# Reading the interface between a minibinder and a J domain-containing protein

The target is a bacterial J domain-containing protein.

Target sequence: MASAPIDPLEINALARIMDELDYYQLLNLVPGASTAEVRKAFHASSRDFHPDANRELESPLREQCGRISKRITEAYCVLRDARRRKAYDTKLADSNSLRIQLAEARNSHDEQRRTERSGATAQGRQFHGKAESDLKAGNLAGAIQNIQMALTFEGGNTGFKAMLEELRERQKAES

Starting binder: HYLDVLLEKLQEAVEQGDIKQIDIFLALFFRAMRNYRRYHKGAEEYLEKIEKRLKKIIKIIEKL

The predicted pose of the binder on its target:
């Protein structure tokens, strides 16, 4: 199946900011990627920005693809070599504010999901914890009662509502 | 999901009118989406939802 052509929006956006991306971001990798993963990502990215794949683009966009392809090749040359990668990674630790932003966004998203699952208030967390303990002990009725109590403190908690619905369905199935 | 996080960050950048952040998250999003599509065959319904959200954001960007 032939790959889709690159969206001009991607080409223009990437060309404007590629000097601010680290080599892992440029290749769509996380730090710690294996040499095999680096090679695979390089070949995929090279095909995406290859002049032959983008012949239909207007000349300015094809020139930007060439610039992007050069950066991708630079990234590969550094990341494929253990010595160069080690030196690069050392410098990277000091200067990549965008990677820090993304890590913080990921952490915030995970904390939001944890709060929804376990509770945002001390009382909500307390009663959710009791419901989990009741489930481990096989006390379905007690678990339902405790999650209902958690909902009195956090009436809008969608995670608690989903848990209550699941437990009530289990109770019906067991009776 | 990483694509959802990138879209949230892109939307925030658009709301703030921060052109540089818009470019960063557009570039990261498109590359992440292409990689996701490459490795997650059968996720077409999810990708359609993501693309609809992206289209709305792009229309706002075009007005900036």

All structures here are computed, and each replacement's effect on binding is a prediction rather than a measurement.

## The middle of the binder's second helix

Problem 1. What does F30L do to the starting design?

Solution. The modelled interaction gets much stronger, and F30L enters the baseline. Binder Phe30 lies against target Asp7, Leu9 and Glu10, while leucine keeps only the last two. Binder Arg31 also trades a hydrogen bond to target Ser45 for contact with target Asn28. A smaller, flexible hydrophobic side chain may let the helix sit better.

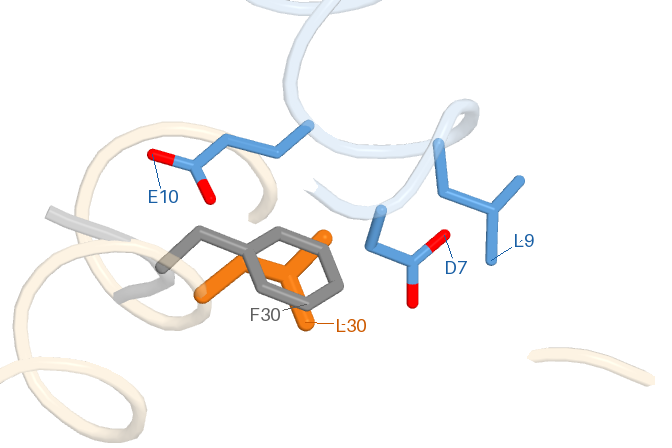
F30L beside target Asp7, Leu9 and Glu10, with the old side chain gray, the new one orange and target residues blue. Here and below, any dashes link polar atoms that lie close in one sampled model; only those that persist from model to model count as bonds in the text.

Problem 2. How does I24Y fare on the same helix?

Solution. It is predicted to weaken binding, so Ile24 stays. Tyrosine gives up target Ile17 and Leu98 for Leu21 and a hydrogen bond to Gln25. The binder moves, and its Val5 loses target Ala105, Arg106 and His109. The ring probably fits poorly where isoleucine sits.

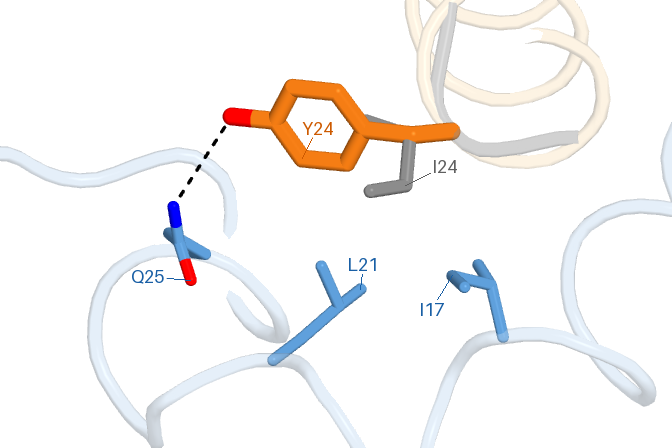
I24Y near target Ile17, Leu21 and Gln25, with the old binder overlaid on the new pose.

Problem 3. What follows from reversing a charge with R31D?

Solution. The predicted effect is strongly negative, and the baseline stands. Binder Arg31 donates hydrogen bonds to the backbone of target Gln25 and Leu26 and touches Asn28. With aspartate, the binder cannot be placed reliably, so its contacts are unknown. A negative charge plausibly suits a site lined with backbone oxygens poorly.

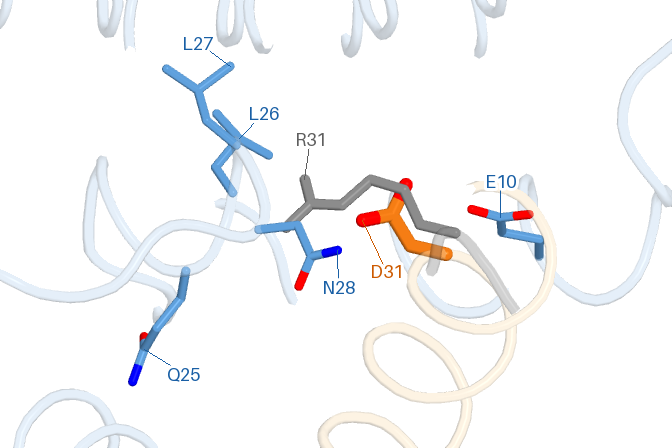
R31D with target Glu10, Gln25, Leu26, Leu27 and Asn28.

## The first helix and its neighbours

Problem 4. What happens with V5S in the first helix and N35W in the second?

Solution. The pair is expected to help, and both are carried forward. Binder Val5 touches target Ala105, Arg106 and His109; serine drops Arg106 but hydrogen-bonds to His109 and the Ala105 backbone. Binder Asn35 only grazes target Asn28, whereas tryptophan rests on Ala44. Either the polar bonds or the added nonpolar surface could be responsible.

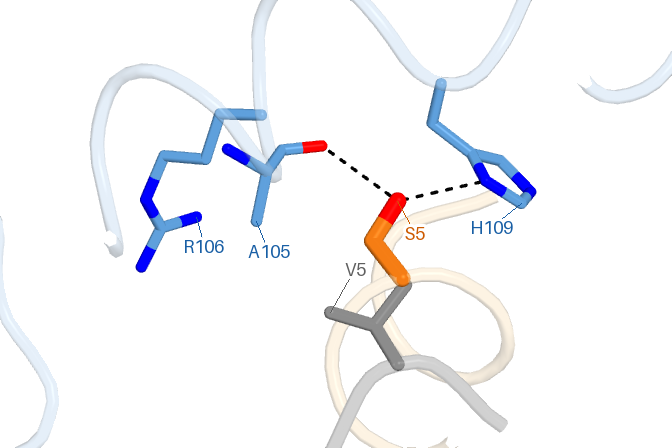
V5S beside target Ala105, Arg106 and His109.

Problem 5. How do H1W, K20R and L28W act together?

Solution. The modelled interaction gets much weaker, and none is kept. At the binder's tip, Trp1 loses the backbone hydrogen bond from His1 to target His109. Binder Arg20 preserves the salt bridge to target Glu20. Binder Trp28 extends from target Leu102 to Leu21 and Gln25, but binder Phe25 loses target Leu98. Crowding is possible, though no replacement is isolated.

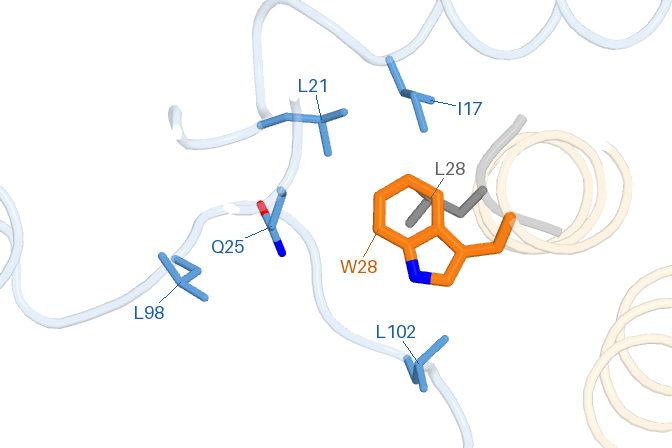
L28W among target Ile17, Leu21, Gln25, Leu98 and Leu102.

Problem 6. What comes of combining H1M with A27V?

Solution. This step is expected to hurt greatly, so both are discarded. Binder Met1 loses the bond to target His109 and merely brushes Gln112 and Glu116. Binder Val27 meets target Ala13 and Leu14, as alanine does, but the binder repositions and its Tyr2 leaves target Ala105 and Arg106. Valine's extra bulk may wedge the helices apart.

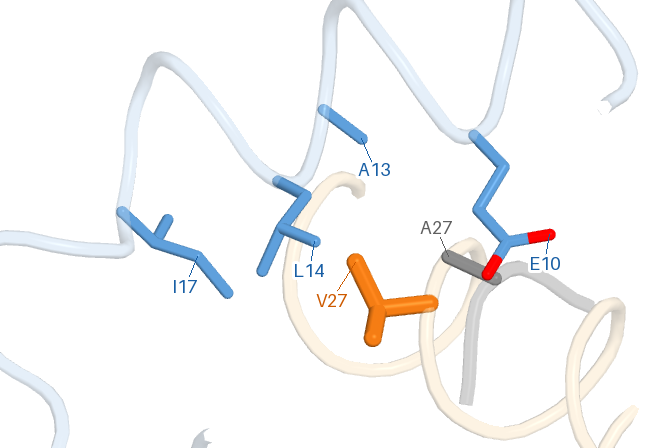
A27V facing target Glu10, Ala13, Leu14 and Ile17.

Problem 7. What is the effect of L6F with R31I?

Solution. Predicted binding is essentially unchanged, as is the baseline. Binder Leu6 hardly reaches target Leu102, and phenylalanine finds no lasting partner. Binder Ile31 exchanges arginine's backbone bonds for contact with target Leu14 and still touches Asn28, in an altered pose. Hydrophobic contact may compensate, which suggests those hydrogen bonds are not indispensable.

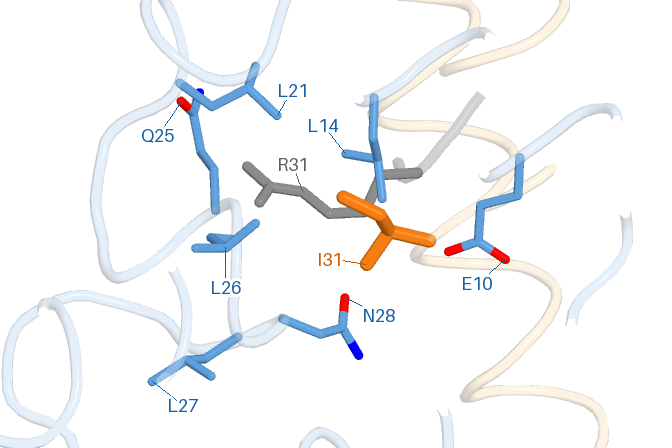
R31I with target Glu10, Leu14, Leu21 and Gln25 through Asn28.

## The third helix

Problem 8. Does I58L alter the picture?

Solution. The predicted effect is neutral, and Ile58 remains. Either side chain on the binder touches target Leu9, and binder Ala27 picks up target Ile17. This site apparently accepts both hydrophobic shapes.

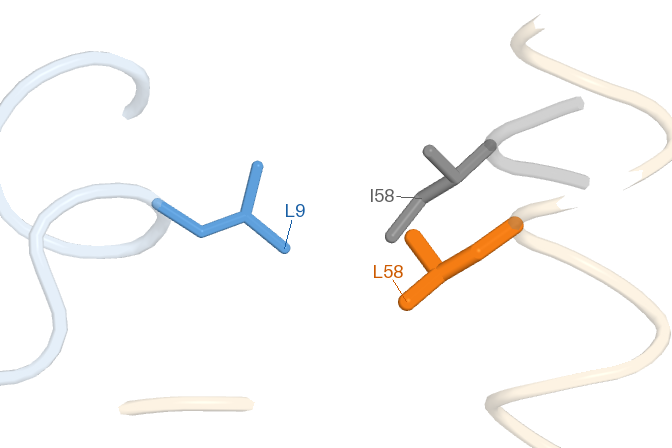
I58L beside target Leu9.

## Along the second helix

Problem 9. What do H1S, D23Y and F25W do as a group?

Solution. They are predicted to strengthen binding, and all three join the baseline. Binder Ser1 loses the bond to target His109. Binder Asp23 touches target Ile17 and forms a salt bridge with Arg16; tyrosine instead lies against Ala13 and Arg16. Binder Trp25 retains phenylalanine's contacts with target Leu98 and Gln101 and adds Leu102. Broader aromatic coverage may outweigh the lost polar bonds, but the credit cannot be divided.

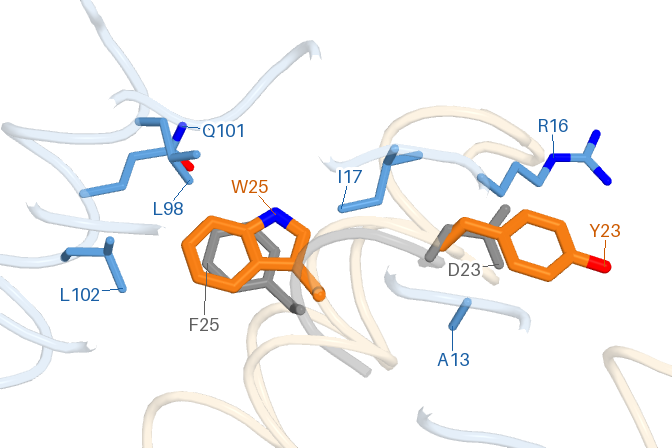
D23Y and F25W with target Ala13, Arg16, Ile17, Leu98, Gln101 and Leu102.

Problem 10. How does the design respond to K20R, I24Y and L30F?

Solution. The predicted effect is strongly negative, so the baseline holds. Binder Arg20 keeps the salt bridge to target Glu20, and binder Phe30 touches target Leu9 and Glu10 as leucine does. Binder Tyr24 swaps target Glu20 and Leu98 for Leu21 and a hydrogen bond to Gln25. The binder settles differently, detaching its Tyr2 from target Ala105 and Arg106. Steps 1 and 2 cast suspicion on both rings.

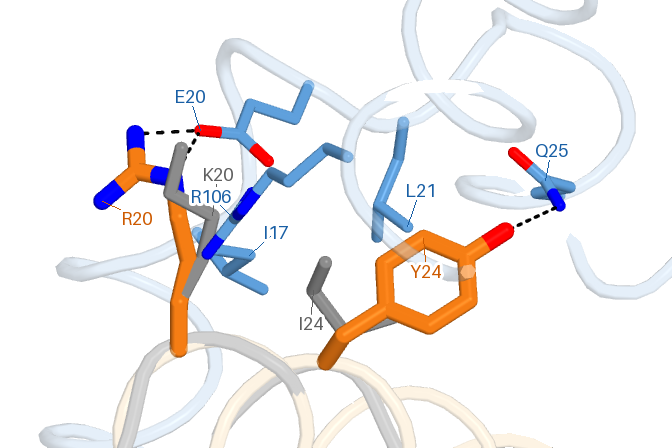
I24Y and K20R with target Ile17, Glu20, Leu21, Gln25 and Arg106, the old binder overlaid on the new pose.

Problem 11. What if Y2M accompanies I24Y and L30F?

Solution. The modelled interaction again gets far weaker, and nothing is adopted. Binder Tyr2 touches target Ala105 and hydrogen-bonds to Arg106, whereas methionine holds neither. Binder Tyr24 and Phe30 behave as in step 10, and in the displaced pose binder Trp25 loses target Leu98 and Gln101. With both rings present, methionine's share is unclear.

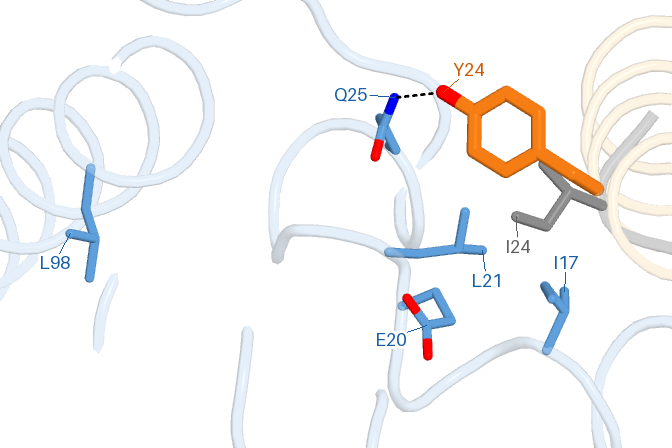
I24Y among target Ile17, Glu20, Leu21, Gln25 and Leu98.

Problem 12. Where do Y2M, Y23D and L30F lead?

Solution. They are expected to hurt substantially and are dropped. Binder Met2 touches target Arg106 but loses the hydrogen bond and Ala105. Binder Asp23 restores the salt bridge to target Arg16, and binder Phe30 regains target Asp7. These recovered contacts do not offset the loss, consistent with steps 1 and 9.

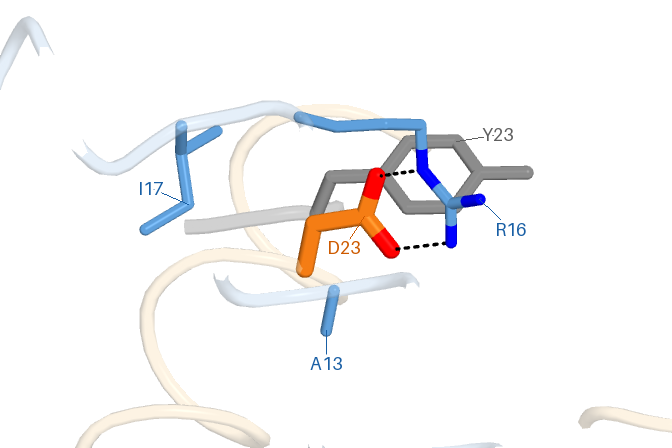
Y23D beside target Ala13, Arg16 and Ile17.

Problem 13. What do I24Y and L30F do without a third replacement?

Solution. The pair is predicted to weaken binding sharply, leaving the baseline in place. Binder Tyr24 again leaves target Leu98 for Leu21 and Gln25, while binder Phe30 keeps leucine's partners. The binder moves and its Tyr2 disengages. These two replacements therefore suffice for a loss like those of steps 10 and 11.

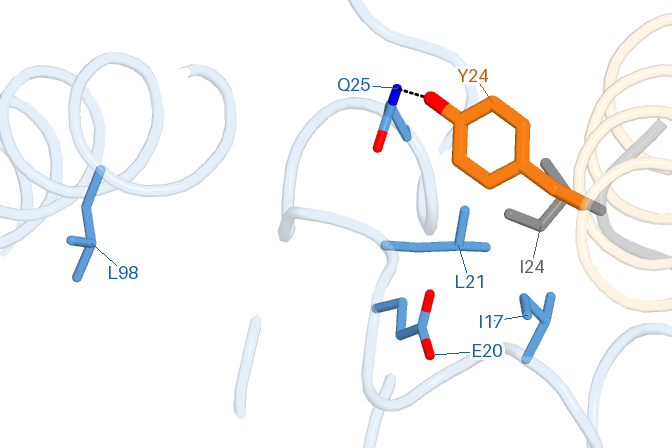
I24Y with target Ile17, Glu20, Leu21, Gln25 and Leu98.

Problem 14. How does I24Y alone compare with the current baseline?

Solution. The predicted effect is negative, and Ile24 is retained. Tyrosine keeps target Ile17 and gains Leu21 but abandons Glu20 and Leu98, while binder Tyr2 loses target Ala105 and Arg106. The loss is milder than in step 13, implying that binder Phe30 adds its own penalty.

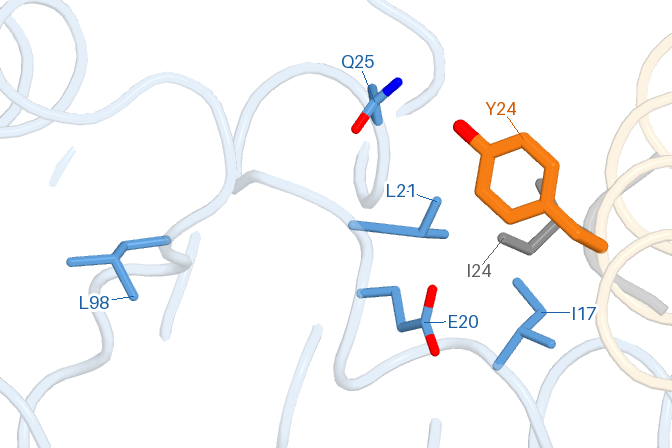
I24Y surrounded by target Ile17, Glu20, Leu21, Gln25 and Leu98.

Problem 15. What results from K20Q, I24G and L30I?

Solution. The modelled interaction gets much weaker, and all three are set aside. Binder Gln20 exchanges the salt bridge to target Glu20 for contact with Ile17 and Leu98. Binder Gly24 only skims target Ile17, binder Ile30 keeps target Leu9 and Glu10, and the binding position changes. Glycine probably leaves a hollow and loosens the helix, though the lost charge may also matter.

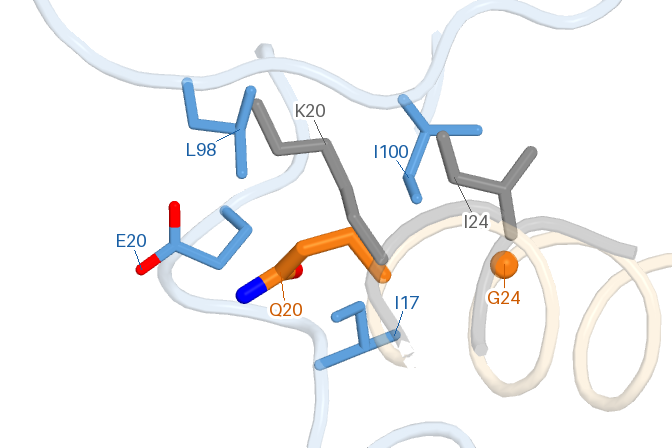
K20Q and I24G with target Ile17, Glu20, Leu98 and Ile100, the old binder overlaid on the new pose.

Problem 16. What is the outcome of K20R with Q21A?

Solution. Binding is predicted to hold level, so the baseline is unchanged. Arginine, like binder Lys20, forms a salt bridge with target Glu20, and binder position 21 has no stable partner either way. Both positive side chains seem to serve, making K20R an unlikely culprit in steps 5 and 10.

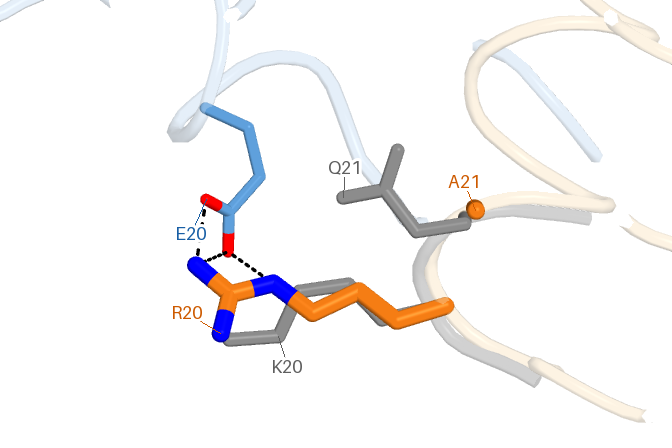
K20R and Q21A near target Glu20.

Problem 17. How do A27L, R31Y and R34M fare?

Solution. The predicted effect is heavily negative, and none is carried forward. In the baseline, binder Ala27 nestles against target Ala13, Leu14 and Ile17, binder Arg31 bonds to the target backbone, and binder Arg34 forms salt bridges with target Glu10 and Asp48. The variant has no dependable placement, so crowding and the loss of positive charge are only possible explanations.

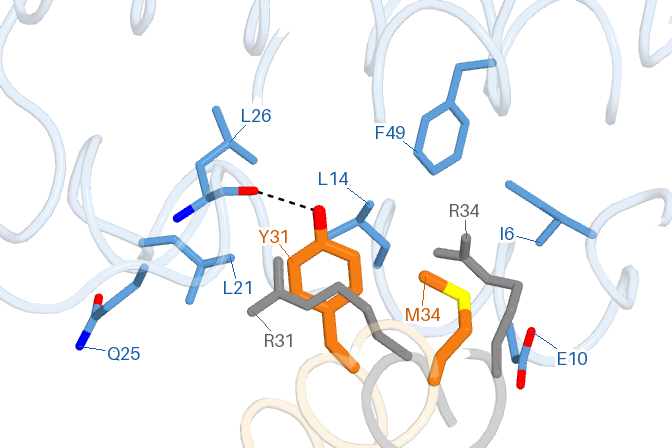
R31Y and R34M with target Ile6, Glu10, Leu14, Leu21, Gln25, Leu26 and Phe49.

Problem 18. What happens with I24L, A27S and R31S?

Solution. They are expected to hurt severely, so the baseline stays. Binder Leu24 leaves target Ile17 and Glu20 for Gln101 and Leu102, keeping Leu98. Binder Ser27 moves from target Ala13, Leu14 and Ile17 to Leu21, and binder Ser31 bonds to target Asn28 instead of the backbone. The helix appears to have slid, with no single replacement clearly responsible.

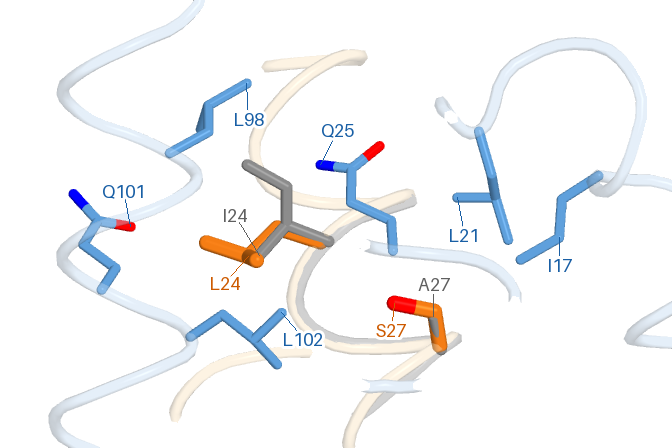
I24L and A27S with target Ile17, Leu21, Gln25, Leu98, Gln101 and Leu102, the old binder overlaid on the new pose.

## What this target wants from a binder

The best design comes from step 9 and carries H1S, V5S, D23Y, F25W, L30L's leucine aside from none of the later replacements: its changes from the start are H1S, V5S, D23Y, F25W, F30L and N35W. It is predicted to bind far more strongly than the starting binder, with a confidently modelled interface.

Final binder: SYLDSLLEKLQEAVEQGDIKQIYIWLALFLRAMRWYRRYHKGAEEYLEKIEKRLKKIIKIIEKL

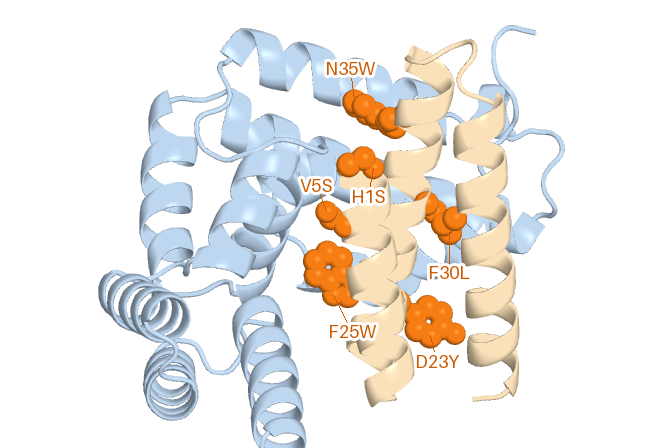
The final complex, with the target pale blue, the binder pale orange and side chains that differ from the start as orange spheres.

The predictions favor a second helix with a closely fitted hydrophobic centre: binder Ile24 against target Ile17 and Leu98, little Ala27 against target Ala13, Leu14 and Ile17, and Leu30 against target Leu9 and Glu10. Around it they favor binder Tyr23, Trp25 and Trp35, with Ser5 and Tyr2 holding the first helix near target Ala105 and Arg106, although none of these is tested alone.

The favored design also meets target acids with positive charges: binder Lys20, or arginine, at target Glu20, and binder Arg34 and Arg38 around target Glu10 and Asp48. Binder position 31 suits arginine and may tolerate isoleucine, while position 58 takes isoleucine or leucine.

The predictions most clearly disfavor tyrosine at binder position 24, phenylalanine at 30 and aspartate at 31. Replacing binder Ala27 or enlarging Leu28 also looks risky, though that evidence comes only from combined replacements.